Designing a minibinder against a MarR family regulator

A tyrosine on a loop of the target, a MarR family transcriptional regulator from Gammaproteobacteria, marked one end of the site where this 69-residue minibinder lay. All structures and binding effects described here were computed, and none has been checked by experiment.

Target sequence: MTSPILSSELRRFIYTIDSIPELEAMLLLHQVLTQVWDENSIAKRLYVSNQDAAVMLQKIAAAGICRVVQEPSQGFIYHPASDELGELIDQLAIYYPRNLIEVTNMIHSKASSSSRVQQFADAFKFFKDK

Starting binder: SLEEVSRLYLRAQREVRRLRHELAEIKDEEARKKKKKELKAQEKYFEKVKEMLEKVEEEEREEEEEEEQ

The predicted pose of the binder on its target:
Amino acid sequence: MTSPILSSELRRFIYTIDSIPELEAMLLLHQVLTQVWDENSIAKRLYVSNQDAAVMLQKIAAAGICRVVQEPSQGFIYHPASDELGELIDQLAIYYPRNLIEVTNMIHSKASSSSRVQQFADAFKFFKDK
Amino acid sequence: SLEEVSRLYLRAQREVRRLRHELAEIKDEEARKKKKKELKAQEKYFEKVKEMLEKVEEEEREEEEEEEQ
């Protein structure tokens, strides 16, 4: 089994993720490319509020990872806006299950310290590129 | 193995999240006290699994380094 090395791009991408449930929502969308998710189904699967699920899905869609659909049901379906973003989610799907502690620490650590301002800025520049 | 402990970690993490979610919706005081006790026990278990995972990850790294030498 080959695991990807934690590239600078993947590290920056992980730093844009606000919570473990948000990461899990991305991977649920990625797992079945034709599966439509909505706020209620995400909330039930991840044990978060419907409000939190809505915020997570809207953020994930705004990041270009999924899109809103009306058919076969109203919700969100995996749809990376570029090949590069799709490759990052592919890498995350492989990396996260084998590096649970490291990735969790990265996501949780950014929420607690002013020393992380530079890391946030770098991560946001990556995903704000047009 | 890393895979086995990783599955325990993910399951325990989800159980903590489930209990927190249920606690937030309980209004009855006695039911809240019972759920809160259940949550604290599950949080302690999750911390033990987290420590176990940290050790297994370190052991896997050391074994890989020895094989490379």

That tyrosine, Tyr47, met Arg14, Arg17, Arg18 and His21 along the binder's first helix, and Arg17 also formed a salt bridge with the target's Glu24. At the other end, the target's Leu100 and Ile101 made a hydrophobic patch, covered by Tyr9 and Leu10 from the binder's first helix and Leu53, Glu54 and Glu57 from its second. All substitutions were made in the binder, each mutant being built from the best design so far and compared with it.

1. R14K/R17Y changed two arginines that lay against the target's Tyr47. Arg14 also sat near the like-charged target Arg45, while Arg17 paired with Glu24 and hydrogen-bonded to the backbone of Leu46. The mutant's predicted affinity came out behind that of the starting design. It could not be placed reliably on the target. Tyrosine cannot form a salt bridge, a plausible cause, though the lysine may have contributed.

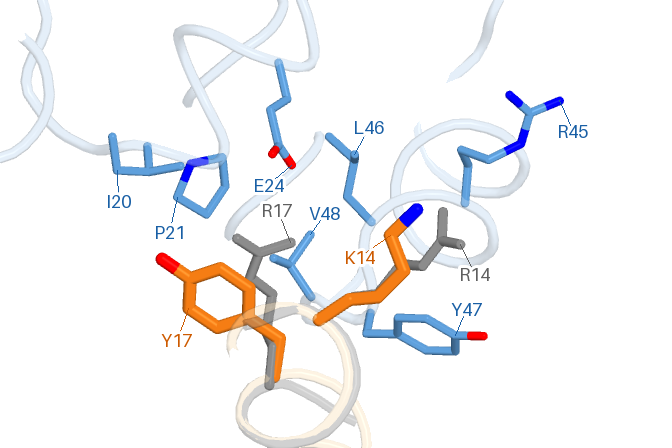
R14K/R17Y near the target's Glu24, Arg45, Leu46 and Tyr47, with old side chains in gray, new ones in orange and target residues in blue. These views use one predicted model apiece and draw its polar contacts as dashes; only those that persist from model to model count as bonds in the text.

2. R17K/E57D put a different cation opposite the target's Glu24 and shortened Glu57, which rested on the target's Ile101. The pair was predicted to weaken binding greatly, and the pose became uncertain. Both charges were conserved, so reach or geometry probably mattered: lysine lacks arginine's flat, branched array of hydrogen-bond donors, and aspartate is a carbon shorter than glutamate.

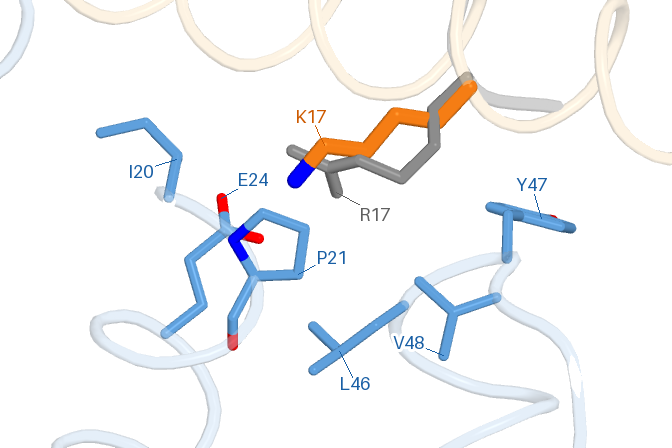
R17K laid onto the earlier design's pose, with the target's Glu24, Leu46 and Tyr47.

3. Q13P/H21A replaced Gln13, which only grazed the target's Ile20, Glu24 and Tyr96, and His21, which leaned on Tyr47. In the models, this appeared to compromise binding severely, leaving no dependable complex. Proline in mid-helix breaks a backbone hydrogen bond and may have distorted the main binding helix, while alanine removed a ring from beside Tyr47.

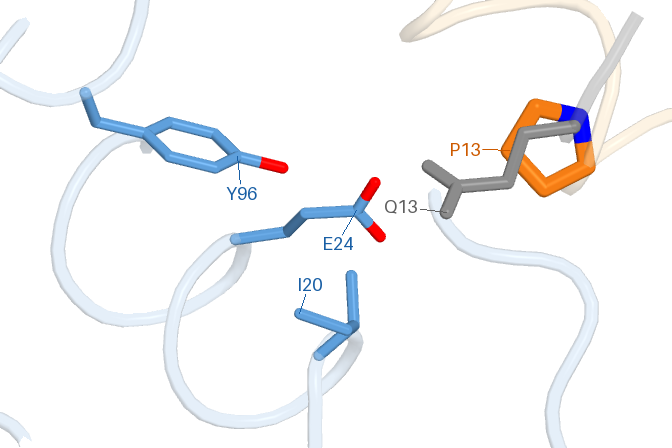
Q13P with the target's Ile20, Glu24 and Tyr96.

4. R14F/R17V made two hydrophobic substitutions beside the target's Tyr47, at the arginines facing Arg45 and Glu24. The mutant was predicted to underperform the starting design by a wide margin, and its position on the target was unresolved. Phenylalanine would remove the repulsion from Arg45, but valine could make none of Arg17's polar bonds, and that loss may have dominated.

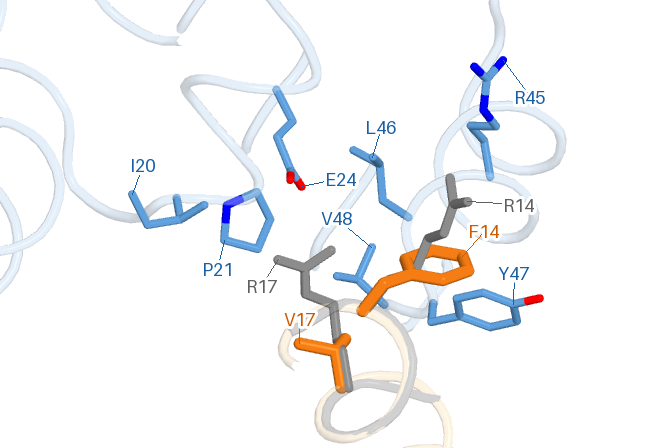
R14F/R17V laid onto the earlier design's pose, with the target's Glu24, Arg45, Leu46 and Tyr47.

5. Q13W/E54M put a large ring where Gln13 brushed the target's Ile20, Glu24 and Tyr96, and a methionine where Glu54 touched Ile101. Predicted affinity fell far behind, with no trustworthy pose. Methionine would seem a reasonable neighbor for isoleucine, so my suspicion fell on the bulky tryptophan beside Glu24, although this mutant could not separate the two.

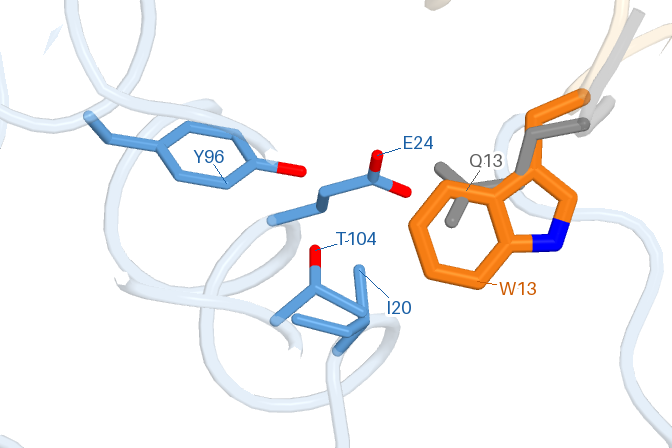
Q13W with the target's Ile20, Glu24, Tyr96 and Thr104.

6. L10K/L53F altered two leucines on the hydrophobic patch: Leu10 touched the target's Leu100, and Leu53 touched both Leu100 and Ile101. Together they were predicted to weaken binding. The model gave no clear docking arrangement. Lysine would bring a charge against a nonpolar surface, and phenylalanine might fit poorly in a space shaped for leucine.

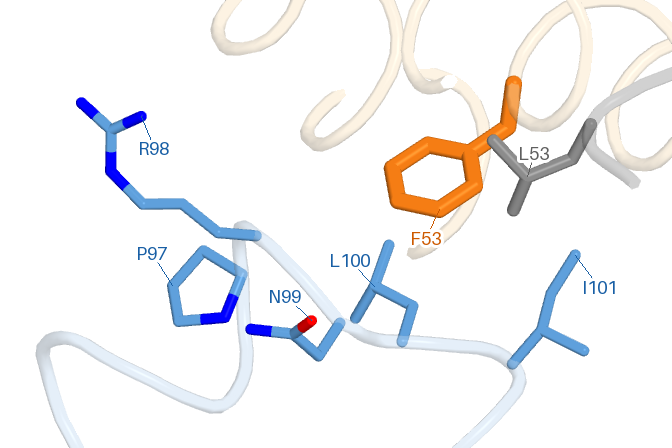
L53F with the target's Asn99, Leu100 and Ile101.

7. R17Q/R18L neutralized the partner of the target's Glu24 along with the neighboring Arg18, which lay on Tyr47. By computation, this appeared to compromise binding heavily, and no reliable pose emerged. Glutamine can donate hydrogen bonds but is shorter than arginine and uncharged, so the salt bridge was again a likely casualty. The leucine's share remained unknown.

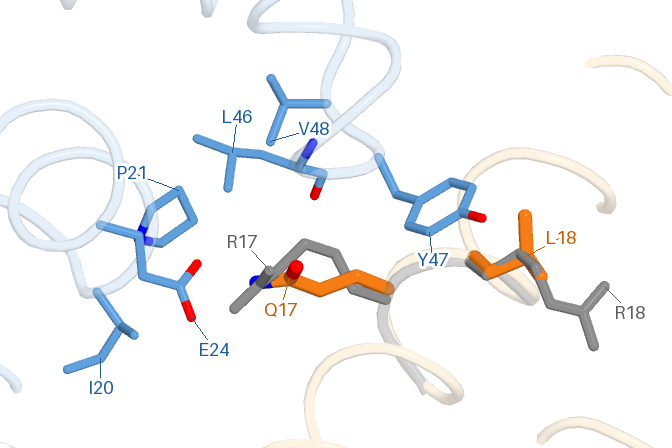
R17Q/R18L laid onto the earlier design's pose, with the target's Glu24, Leu46 and Tyr47.

8. R17N changed only the arginine that linked the target's Glu24, Leu46 backbone and Tyr47. The mutant was predicted to perform far below the starting design, and it lost any well-defined placement. Here the effect belonged to one position. Asparagine is presumably too short to span those partners and has no charge to offer Glu24. Losing Arg17 could therefore account for the earlier double mutants that replaced it.

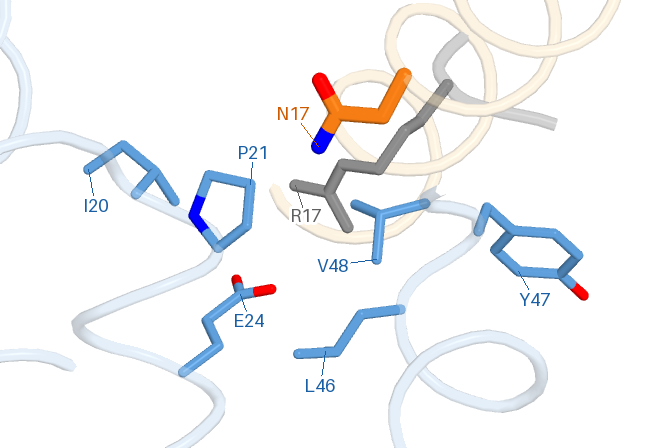
R17N with the target's Glu24, Leu46 and Tyr47.

9. E68A removed a charge near the end of the binder's second helix, where Glu68 had no persistent contact with the target. Its predicted affinity came out ahead, and it became the best design so far. Ala68 made no lasting contact either. The binder's Arg14 was no longer close to the target's Arg45 in this model, but the contacts did not explain how so remote a substitution helped.

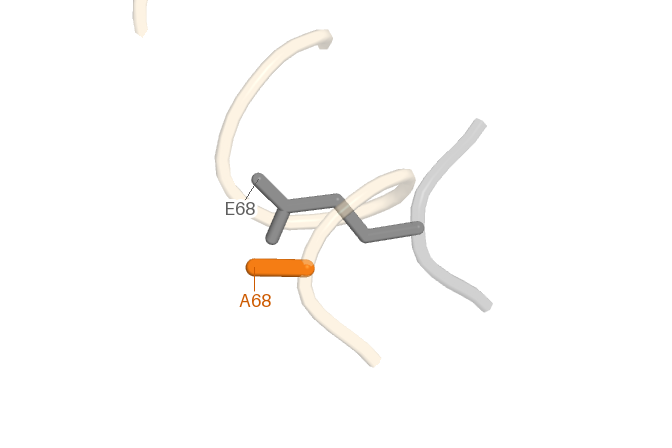
E68A, with the old binder laid onto the new pose and no target residue close enough to be drawn.

10. Q42A trimmed another second-helix residue without a steady partner on the target. It left predicted binding essentially unchanged and was not kept. Ala42 stayed clear of the interface, and a new contact between the binder's Leu2 and the target's Arg98 brought no evident benefit.

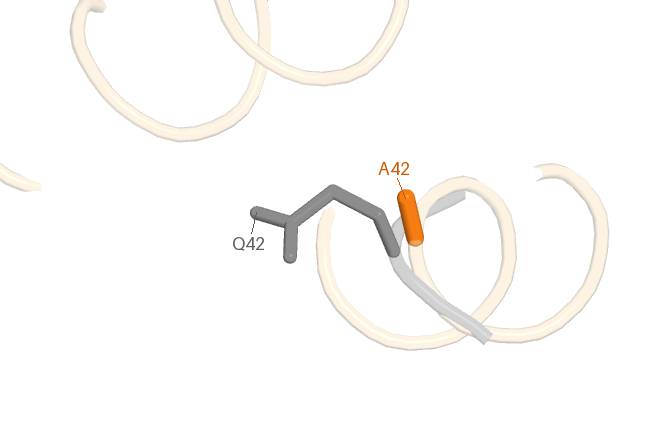
Q42A, with no target residue close enough to be drawn.

11. Q13F, on its own, replaced the glutamine that skimmed the target's Ile20, Glu24 and Tyr96. In the calculations it appeared to compromise binding badly, and the binder no longer settled into a credible pose. A lightly engaged position was evidently not free to take any residue. A rigid nonpolar ring might crowd the Glu24 carboxylate without offering it a partner, which would fit the tryptophan mutant too.

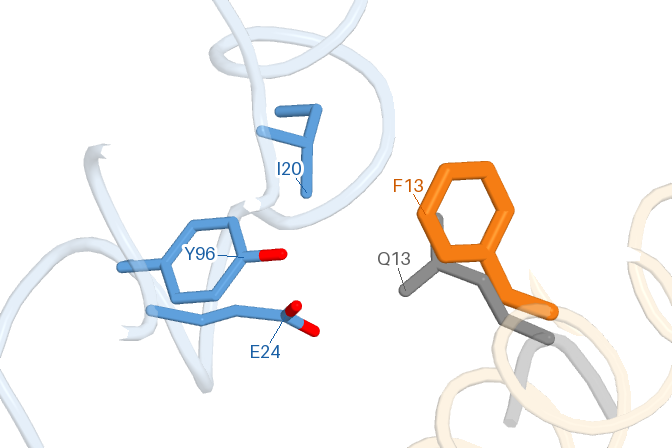
Q13F with the target's Ile20, Glu24 and Tyr96.

12. Q13R/K27T put arginine at that same position beside the target's Glu24 and Tyr96, and changed Lys27, a binder loop residue with no regular target contact. The mutant was predicted to outperform the best design so far by a wide margin, and both substitutions were carried forward. Arg13 formed a salt bridge with Glu24 and a hydrogen bond to Tyr96, while Thr27 stayed off the target. Glu24 now had both Arg13 and Arg17 as partners. A flexible cation seemed to suit this polar spot as the rings had not, though Q13R was never tested alone.

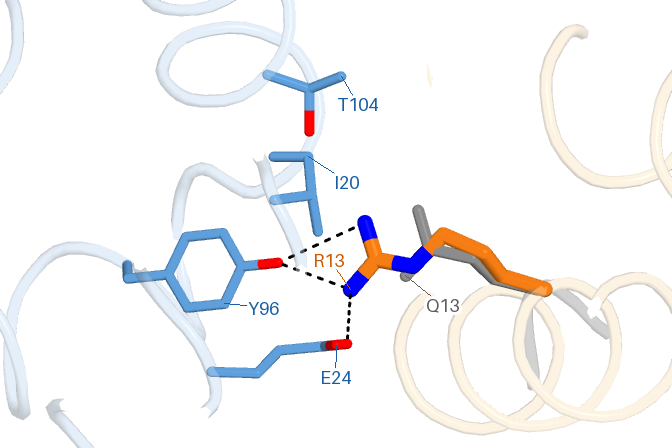
Q13R with the target's Ile20, Glu24, Tyr96 and Thr104.

13. Y9E/R17I replaced Tyr9, which covered the target's Leu100 and Ile101, and Arg17, still engaged with Glu24, Leu46 and Tyr47. Computed affinity came out far behind, and the binding mode was undefined. Glutamate put a charge at the hydrophobic patch and isoleucine removed a salt bridge, so either could have been responsible. Keeping Arg13 was not enough to offset the pair.

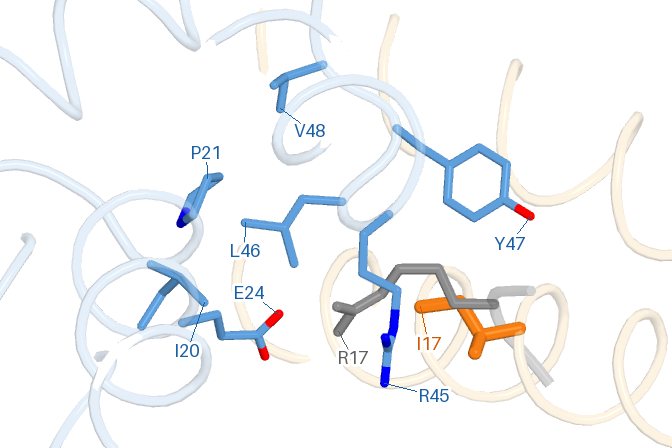
R17I with the target's Glu24, Leu46 and Tyr47.

14. H21F/E57K swapped the ring beside the target's Tyr47 and reversed the charge of Glu57. By now that glutamate lay against the target's Asn99 and Ile101 and hydrogen-bonded to the backbone of Leu100 and Ile101. The pair left predicted binding about the same and was not adopted. Phe21 touched Tyr47 and Val48, and Lys57 hydrogen-bonded to Asn99 and the Arg98 backbone. The binder's Arg13 also reached the target's Thr104. New contacts seemed to have made up for those lost.

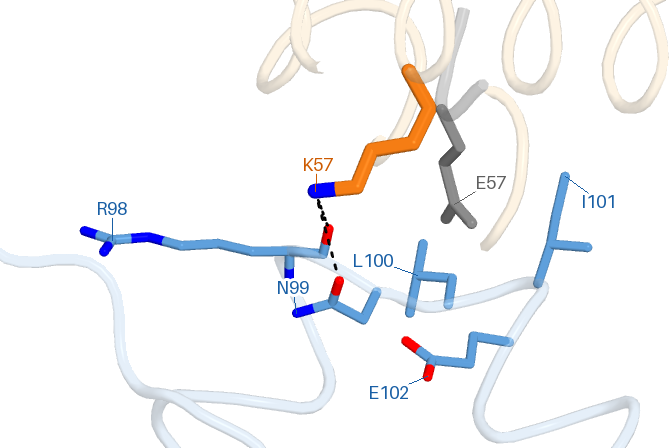
E57K with the target's Arg98, Asn99, Leu100 and Ile101.

15. H21F alone tested the histidine resting on the target's Tyr47. In the models it appeared to be neutral, and His21 was retained. Phe21 lay against Tyr47 as the histidine had, suggesting that either ring could supply this contact. It also implied that E57K had cost little in the preceding mutant.

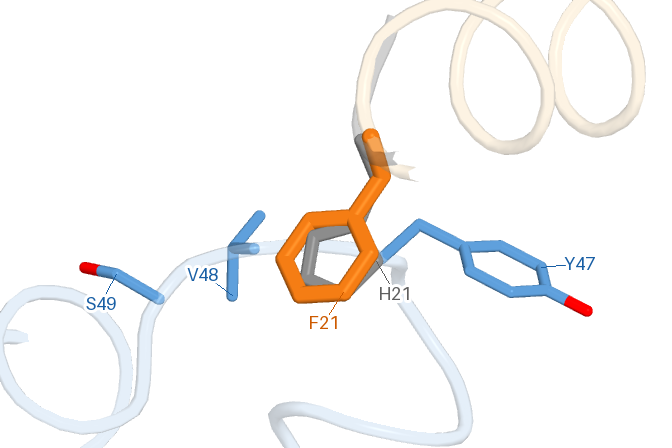
H21F with the target's Tyr47, Val48 and Ser49.

16. L2A/R14L shortened Leu2, which had only a glancing contact with the target's Arg98, and replaced Arg14, which touched Tyr47 and was again close to the target's Arg45. The mutant was predicted to outperform the best design so far and took its place. Ala2 had no steady contact, Leu14 nestled against Leu46 and Tyr47, and Arg13 gained a hydrogen bond to the target's Thr104. Trading a repulsive charge for nonpolar contact was the likeliest explanation, although L2A came with it. The earlier lysine and phenylalanine at position 14 had both accompanied loss of Arg17, so neither was a fair test.

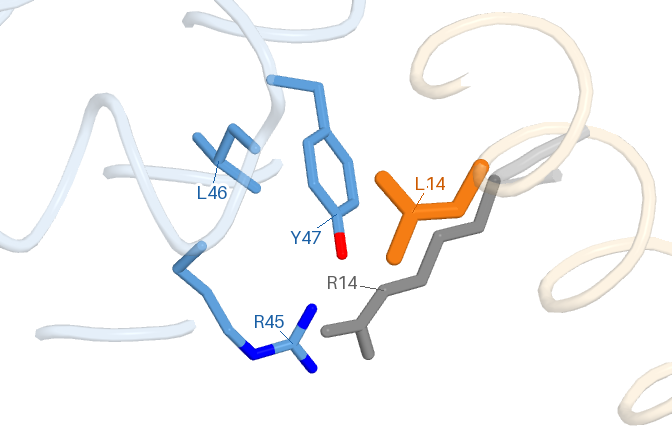
R14L with the target's Arg45, Leu46 and Tyr47.

17. Y9G/H21Q removed the side chain over the target's Leu100 and Ile101 and the ring against Tyr47. Predicted affinity came out far behind, and no convincing complex formed in the model. Glycine would uncover the hydrophobic patch and tends to destabilize helices, while glutamine offers Tyr47 no aromatic face. The two effects could not be separated.

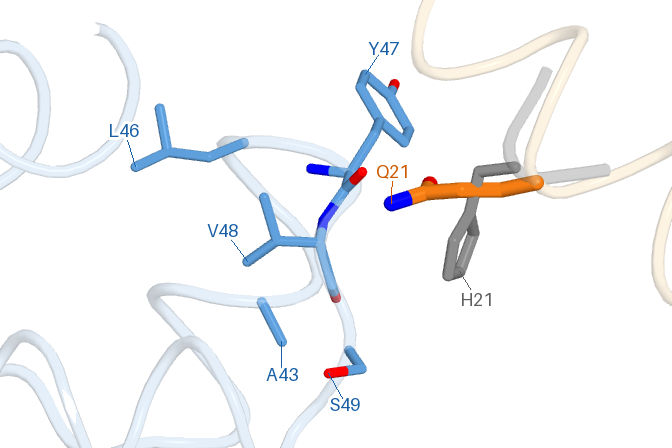
H21Q laid onto the earlier design's pose, with the target's Leu46, Tyr47 and Val48.

The best design overall was mutant 16, carrying L2A/Q13R/R14L/K27T/E68A. It was predicted to bind far better than the starting design, with a confidently modeled interface that also included a hydrogen bond from its Glu64 to the target's Ser3.

Final binder: SAEEVSRLYLRARLEVRRLRHELAEITDEEARKKKKKELKAQEKYFEKVKEMLEKVEEEEREEEEEEAQ

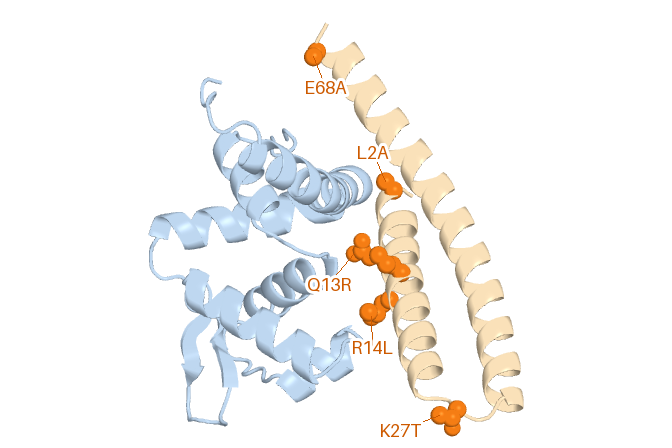
The whole final complex, with the target in pale blue, the binder in pale orange and side chains that differ from the start as orange spheres.

The predictions favored, above all, arginines at binder positions 13 and 17 around the target's Glu24. Arg17 also bound the Leu46 backbone and lay on Tyr47, and every mutant lacking it fared worse, even the one with lysine. Arg13 extended the polar network to the target's Tyr96 and Thr104. Along the target's Leu46 and Tyr47, the models favored leucine at position 14, kept Arg18, and accepted either histidine or phenylalanine at 21.

Over the target's Leu100 and Ile101, they favored keeping the nonpolar cover of Tyr9, Leu10 and Leu53, with Glu54 alongside, though those positions were changed only in double mutants. Position 57 appeared to accept a long polar side chain of either charge that could reach the target backbone. On this evidence, the things to avoid were replacing Arg17, putting an aromatic ring or proline at 13, placing a positive charge next to the target's Arg45, and charging or stripping positions 9 and 10 over the hydrophobic patch.